# Substitutions in a minibinder against an anti-sigma factor antagonist

The surface this binder covers is built mostly from helices, with small and hydrophobic side chains lying alongside polar and charged ones. It belongs to an anti-sigma factor antagonist from Acidobacteriota, and a 93-residue minibinder meets it with its first and fourth helices. Nothing here is measured: all structures and effects on binding are a model's predictions.

Target sequence: MPLLADRKRVDKPEIDIVDTENGALVSLKGRVDIDSSPAVRDQLIALLHAPHPSTVSIDLSGVTHIDSSGVATLIEALKIARNCKTELRLQGLHDRLHRLFEATGILSLFNDGIRR

Starting binder: SAMEVIVDFLSDALEREFGEQARRDPASLRTAAGTERLRQRLLRKYVPRGLEELRRKGASGEMSEAEARRLLAIGINIFFPNYLIQALRRMAQ

In silico complex, binder last:
Amino acid sequence: MPLLADRKRVDKPEIDIVDTENGALVSLKGRVDIDSSPAVRDQLIALLHAPHPSTVSIDLSGVTHIDSSGVATLIEALKIARNCKTELRLQGLHDRLHRLFEATGILSLFNDGIRR
Amino acid sequence: SAMEVIVDFLSDALEREFGEQARRDPASLRTAAGTERLRQRLLRKYVPRGLEELRRKGASGEMSEAEARRLLAIGINIFFPNYLIQALRRMAQ
């Protein structure tokens, strides 16, 4: 019978959002690419437009793959956060992601990167 | 910063351009040939205009012109798939 019957949203990353005393923490796991970025975008926009702490951190340590669509999604979130006077930080950038962000010039747009 | 100027300029430009293309020639957004023509047109138009915007905002001295051209082109290519998807989603509503 169909081994490929359900497109159970295995293409969507797992996204956890937890409010803390120091701000919201958004944990992304899995792939952030052309297929999954619309869902990530929608959730980040909803978070930023709802009442939230003045600091939002995005933890990328669980991200296994990111492409240009995923990078653009993070940049869009940063632009929206600036308009809301929200400090958006990235953390959990392993070395390969850090080098990609440096090479594209976008690292300077964020306050912090966290290396292992 | 120069990178903030680039990001703001390109986001605004691409949002406008995809909105106009969806009205003018929506079928072109559904084909590889049409989207490649659009991508090339955006590069030709907005890399030079991005350099002018950097000068206008007083950010042109933060990097060489060659580096600014490179980052503008990279930025257009990074943003393109997301704006294409959003345009396609709006057209389907």

Target residues are always labelled as such, and all others belong to the binder. On helix 1, M3 and V7 make nonpolar contacts, while E4 and D8 pair with target R82. Helix 4 lays I74, I78, F79 and I85 against the target and adds hydrogen bonds from R70 and N82. Each round alters the current lead, meaning the best design so far, beginning with this one.

## Round 1: D8V

D8, on helix 1, forms a salt bridge with target R82 and becomes valine. The model estimates that this greatly diminishes binding, so the current lead stands. The variant cannot be placed reliably on the target. Losing the charge pair is a plausible cause, as is valine's poor fit to helices.

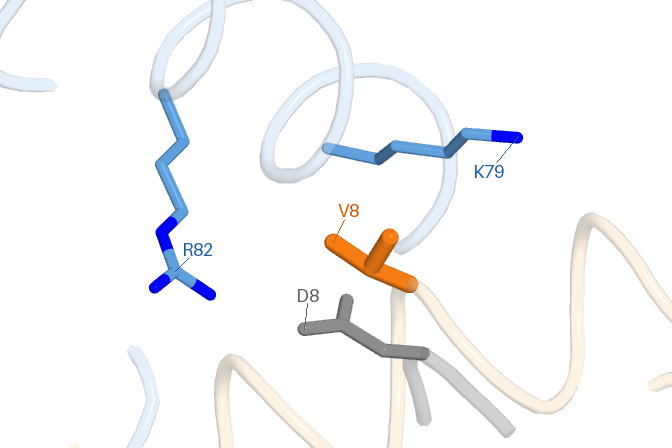
D8V beside target K79 and R82, with the old side chain in gray, the new one in orange and target residues in blue. Each close-up shows one of several predicted models, with close polar atoms joined by dashes; only those that persist from model to model count as bonds in the text.

## Round 2: M3Y

Tyrosine replaces M3, which rests against target G105 and L109 near the start of helix 1. Predicted binding trails that of the current lead, and methionine stays. No dependable structure of the complex emerges, but a rigid ring may fit poorly where a flexible chain lay.

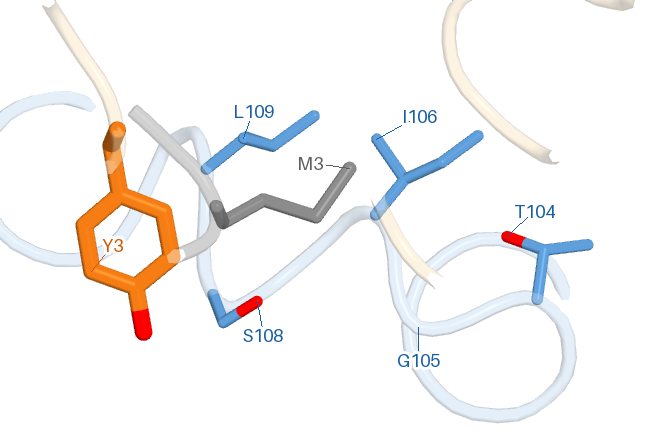
M3Y with target T104, G105, I106, S108 and L109.

## Round 3: S11L

S11, on helix 1, only grazes target K79 and becomes leucine. The variant is expected to perform on par with the current lead and is not kept. Leucine settles against target K79, but I74 and I78 lose contact with target T104, and I78 also with target V71. The gain on one helix may be offset on the other.

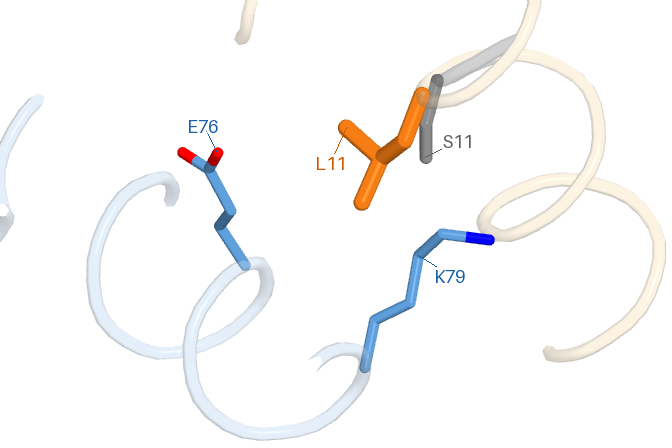
S11L with target E76 and K79.

## Round 4: N82H

Histidine replaces N82 on helix 4, which lies against target S69 and hydrogen-bonds to its backbone and side chain, as well as to target T73. The variant behaves as an improved binder in the model and becomes the current lead.

H82 rests on target A72 and hydrogen-bonds to target E76, while R89 gains contact with target P38. The ring probably suits this spot because it offers both a flat face for a small nonpolar residue and a nitrogen for a polar partner.

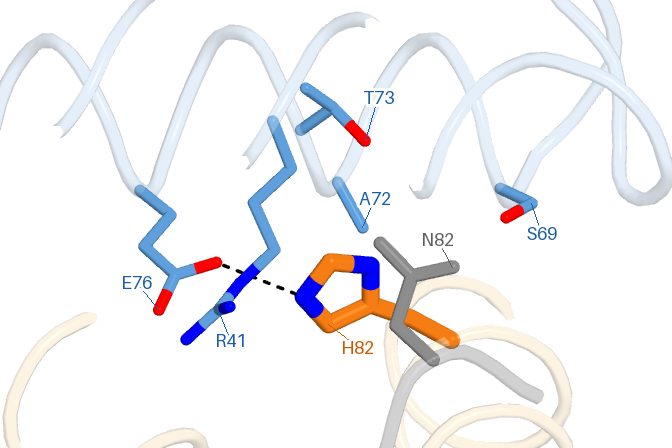
N82H with target R41, S69, A72, T73 and E76.

## Round 5: M3H and Y83F

M3, against target G105 and L109, becomes histidine, while Y83, on helix 4 and without lasting target contact, becomes phenylalanine. The pair weakens predicted affinity and is dropped.

H3 touches target S108 and L109 but not target G105. F83 has no steady partner on the target, and I78 loses target T104. The shift at position 3 may be responsible, though this round cannot separate the substitutions.

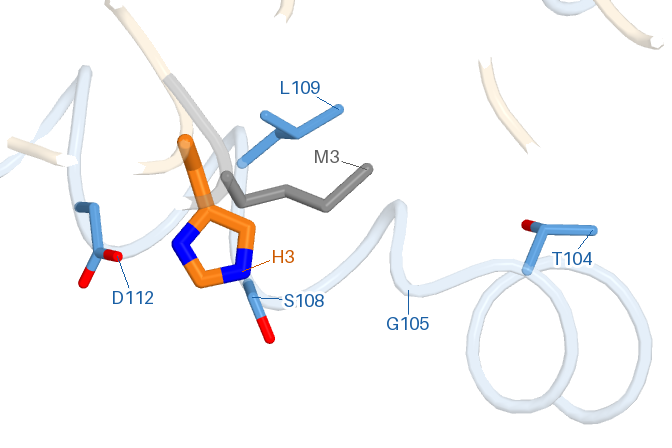
M3H with target T104, G105, S108, L109 and D112.

## Round 6: M3I

Isoleucine takes the place of M3 beside target G105 and L109. The model estimates a large loss of binding, and the current lead is unchanged. With no trustworthy bound arrangement, the reason is uncertain. Isoleucine is hydrophobic too, but it branches next to the backbone and may lack methionine's reach.

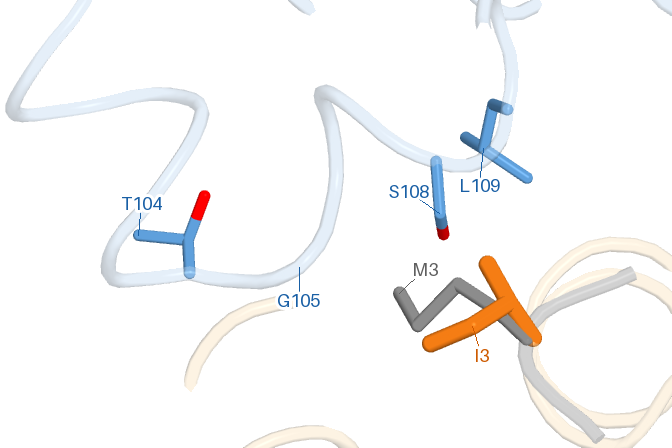
M3I with target T104, G105, S108 and L109.

## Round 7: F79W and P81M

On helix 4, F79 contacts target A72 and I75, while P81 brushes target I34, S68 and S69. They become tryptophan and methionine. Computed binding falls short of the current lead's, so neither is retained.

W79 keeps the old contacts and adds target E76, while M81 only skims target I34 and S68. These contacts do not explain the decline, a reminder that touching more of the target need not help.

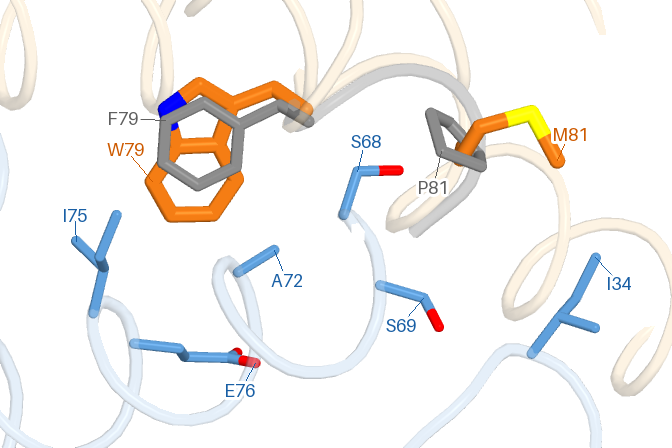
F79W and P81M with target I34, S68, S69, A72, I75 and E76.

## Round 8: I78K

Lysine replaces I78, which sits on helix 4 against target V71, A72 and T104. The variant is predicted to perform far worse than the current lead and is discarded. The model finds no convincing way to seat it, probably because a charged group is costly to bury on this largely nonpolar patch.

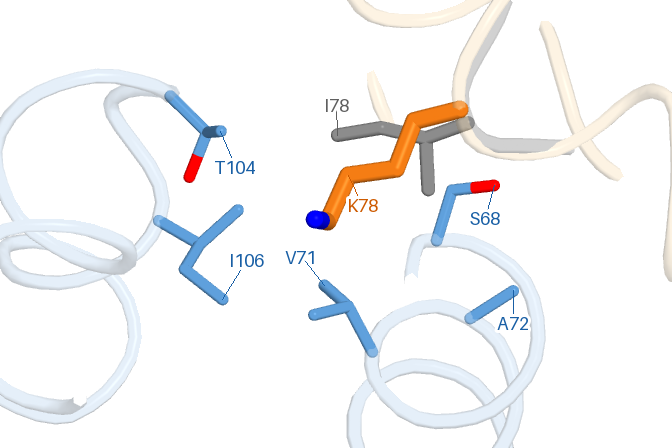
I78K, laid onto the earlier design's pose, with target S68, V71, A72, T104 and I106.

## Round 9: S11W and F79L

In the current lead, S11 hydrogen-bonds to target K79, and F79 rests on target A72 and I75. They become tryptophan and leucine. The variant behaves as a stronger binder in the model, and both substitutions are carried forward.

W11 spreads over target I75, E76 and K79, whereas L79 scarcely reaches target A72. D8 moves its salt bridge from target R82 to target K79, D12 loses its own with target K79, and Q86 gains a hydrogen bond to target R41. The large ring on helix 1 may take over space vacated on helix 4, but neither substitution is tested alone.

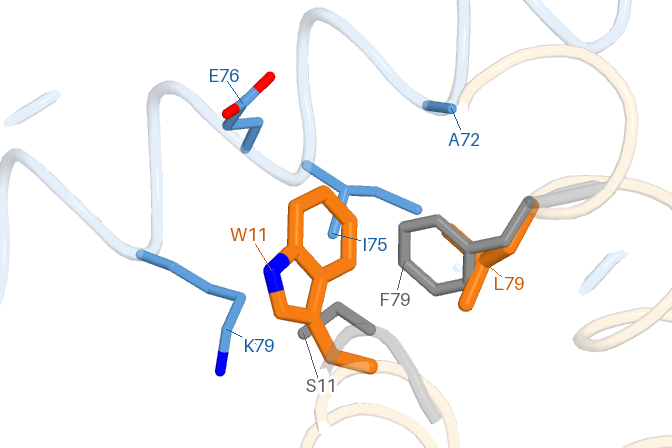
S11W and F79L with target A72, I75, E76 and K79.

## Round 10: M3V and N77D

Valine replaces M3 at target G105 and L109, and aspartate replaces N77, a helix 4 residue that grazes target S68. Together they sharply weaken predicted affinity and are set aside. The complex is too uncertain to show contacts. Valine's short reach or the added charge could be at fault.

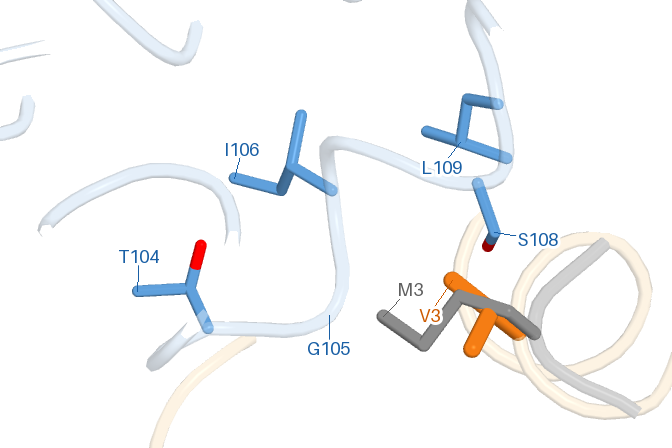
M3V with target T104, G105, I106, S108 and L109.

## Round 11: M3L

M3, still against target G105 and L109, becomes the similarly sized leucine. The model estimates that binding drops steeply, so methionine remains. Again there is no reliable placement. Such a loss from a conservative substitution suggests that the unbranched shape matters as well as hydrophobicity.

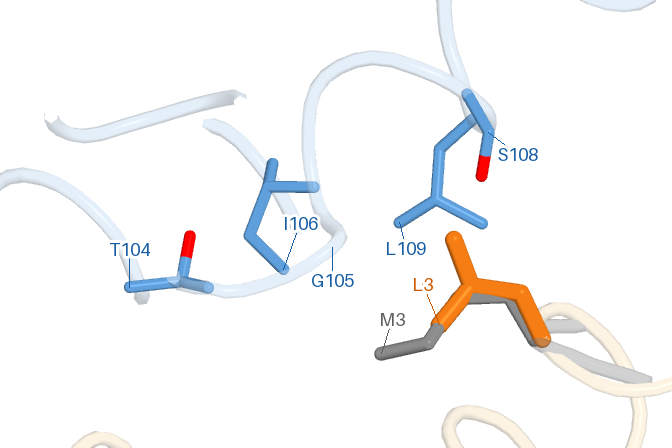
M3L, laid onto the earlier design's pose, with target T104, G105, I106, S108 and L109.

## Round 12: G75H

G75, on helix 4, has no consistent contact with the target and becomes histidine. Predicted binding surpasses that of the current lead, which this variant replaces.

H75 hydrogen-bonds to the backbone of target T104, and L71 now leans on the same residue, although Q86 loses its bond to target R41. The new side chain probably fills unused space, and replacing glycine may also steady the helix.

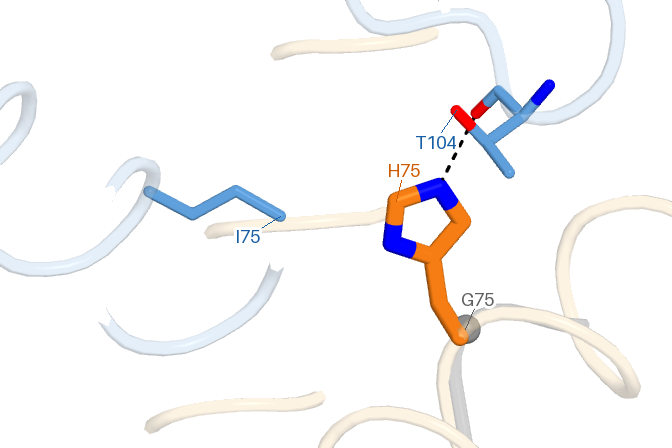
G75H with target I75 and T104.

## Round 13: M3R and N77D

Arginine replaces M3 at target G105 and L109, and N77, lightly touching target S68, again becomes aspartate. The variant is expected to perform far worse than the current lead and is not adopted.

R3 hydrogen-bonds to target S108 but gives up methionine's nonpolar contacts, while D77 stays at the fringe of target S68. An exposed hydrogen bond may be poor compensation for that packing, though the pairing leaves the cause open.

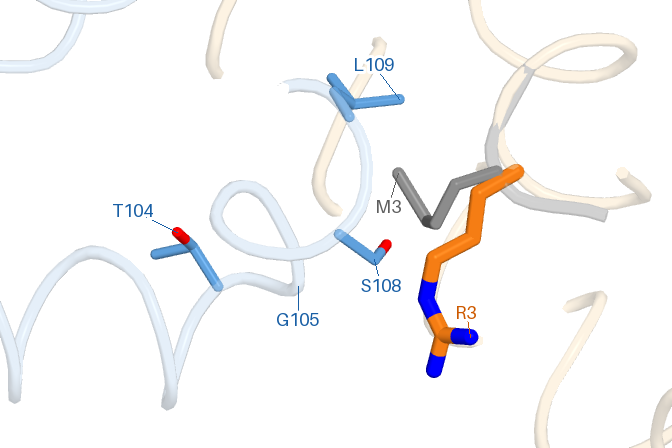
M3R with target T104, G105, S108 and L109.

## Round 14: Y83F

Y83, with no persistent target contact, now becomes phenylalanine on its own. The variant behaves as an improved binder in the model and becomes the current lead.

F83 does not engage the target either, but H75 gains contact with target I106. Removing the hydroxyl may subtly adjust how helix 4 sits. The result also points toward M3H as the liability in round 5, although the surrounding design has since changed.

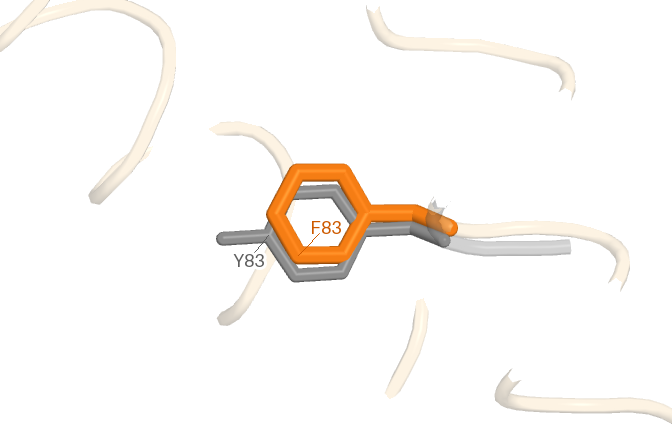
Y83F, with no target residue close enough to be drawn.

## Round 15: W11A and H75Q

W11 covers target I75, E76 and K79, while H75 bonds to the backbone of target T104 and touches target I106. They become alanine and glutamine. The pair greatly weakens predicted affinity, so the current lead holds.

A11 touches only target K79, and Q75 keeps the backbone bond but loses target I106. D12 regains its salt bridge with target K79, but E4 parts from target R82, R70 from target A103, and L71 from target T104. The rings appear to help seat both helices, though their separate shares are unknown.

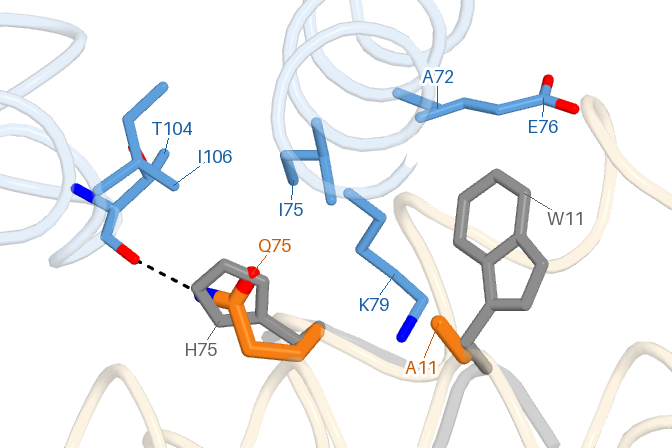
W11A and H75Q with target A72, I75, E76, K79, T104 and I106.

## Round 16: R44E

R44, on helix 3 and without stable target contact, becomes glutamate. The model estimates essentially no change in binding, and arginine is kept. E44 finds no target partner either, so the charge reversal is probably too remote to matter.

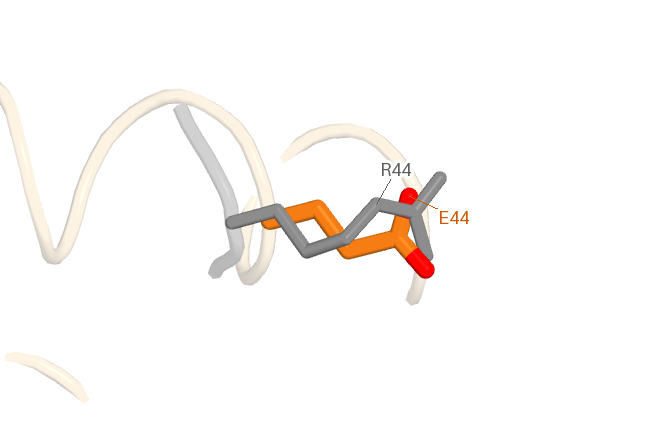
R44E, with no target residue near enough to be shown.

## Round 17: N77D

N77, at the edge of target S68, becomes aspartate with no accompanying substitution. Predicted binding resembles that of the current lead, which stays. D77 makes the same glancing contact. This suggests that M3V and M3R drive the losses in rounds 10 and 13, although those variants come from earlier leads.

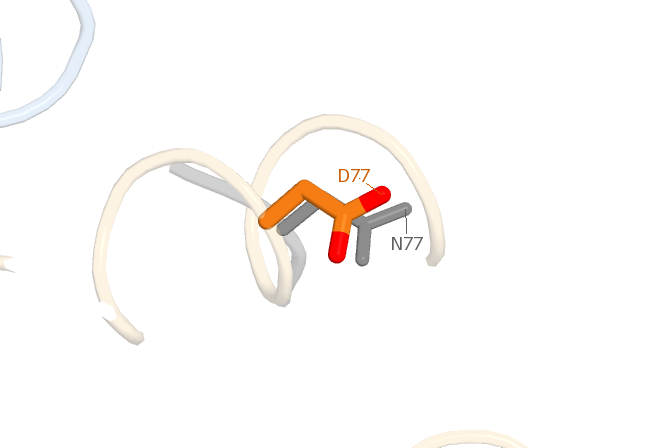
N77D, with no target residue close enough to be drawn.

## The final design

The best design is the lead from round 14, carrying S11W, G75H, F79L, N82H and Y83F. It is predicted to bind far better than the starting binder, and its interface is modelled with confidence.

Final binder: SAMEVIVDFLWDALEREFGEQARRDPASLRTAAGTERLRQRLLRKYVPRGLEELRRKGASGEMSEAEARRLLAIHINILFPHFLIQALRRMAQ

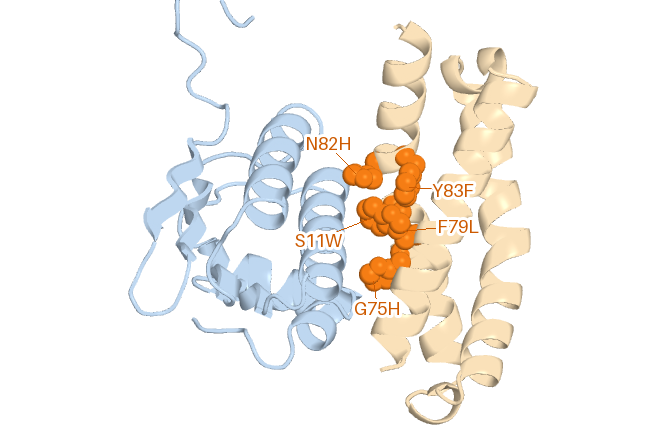
The whole final complex, with the target in pale blue, the binder in pale orange and side chains that differ from the start as orange spheres.

## What this target wants from a binder

On helix 1, the predictions favor methionine at position 3, against target G105 and L109, with V7 also on target L109. They favor acidic residues at positions 4 and 8, facing target R82 and K79 respectively. Tryptophan at 11, paired with leucine at 79, covers target I75, E76 and K79.

On helix 4, they favor a hydrophobic side chain at 78 for target V71 and A72, and histidines at 75 and 82. H75 engages target T104 and I106. H82 rests on target A72, though its bond to target E76 is absent from the final model. Phenylalanine at 83 seems to help indirectly. R70, L71, I74, I85 and R89 complete the interface, but like E4 and V7 they are never varied.

The predictions argue against replacing M3, even with another hydrophobic residue, trading D8 for valine, putting lysine at 78, combining F79W with P81M, or removing the rings at 11 and 75 together. Acidic substitutions at 44 and 77 make little predicted difference.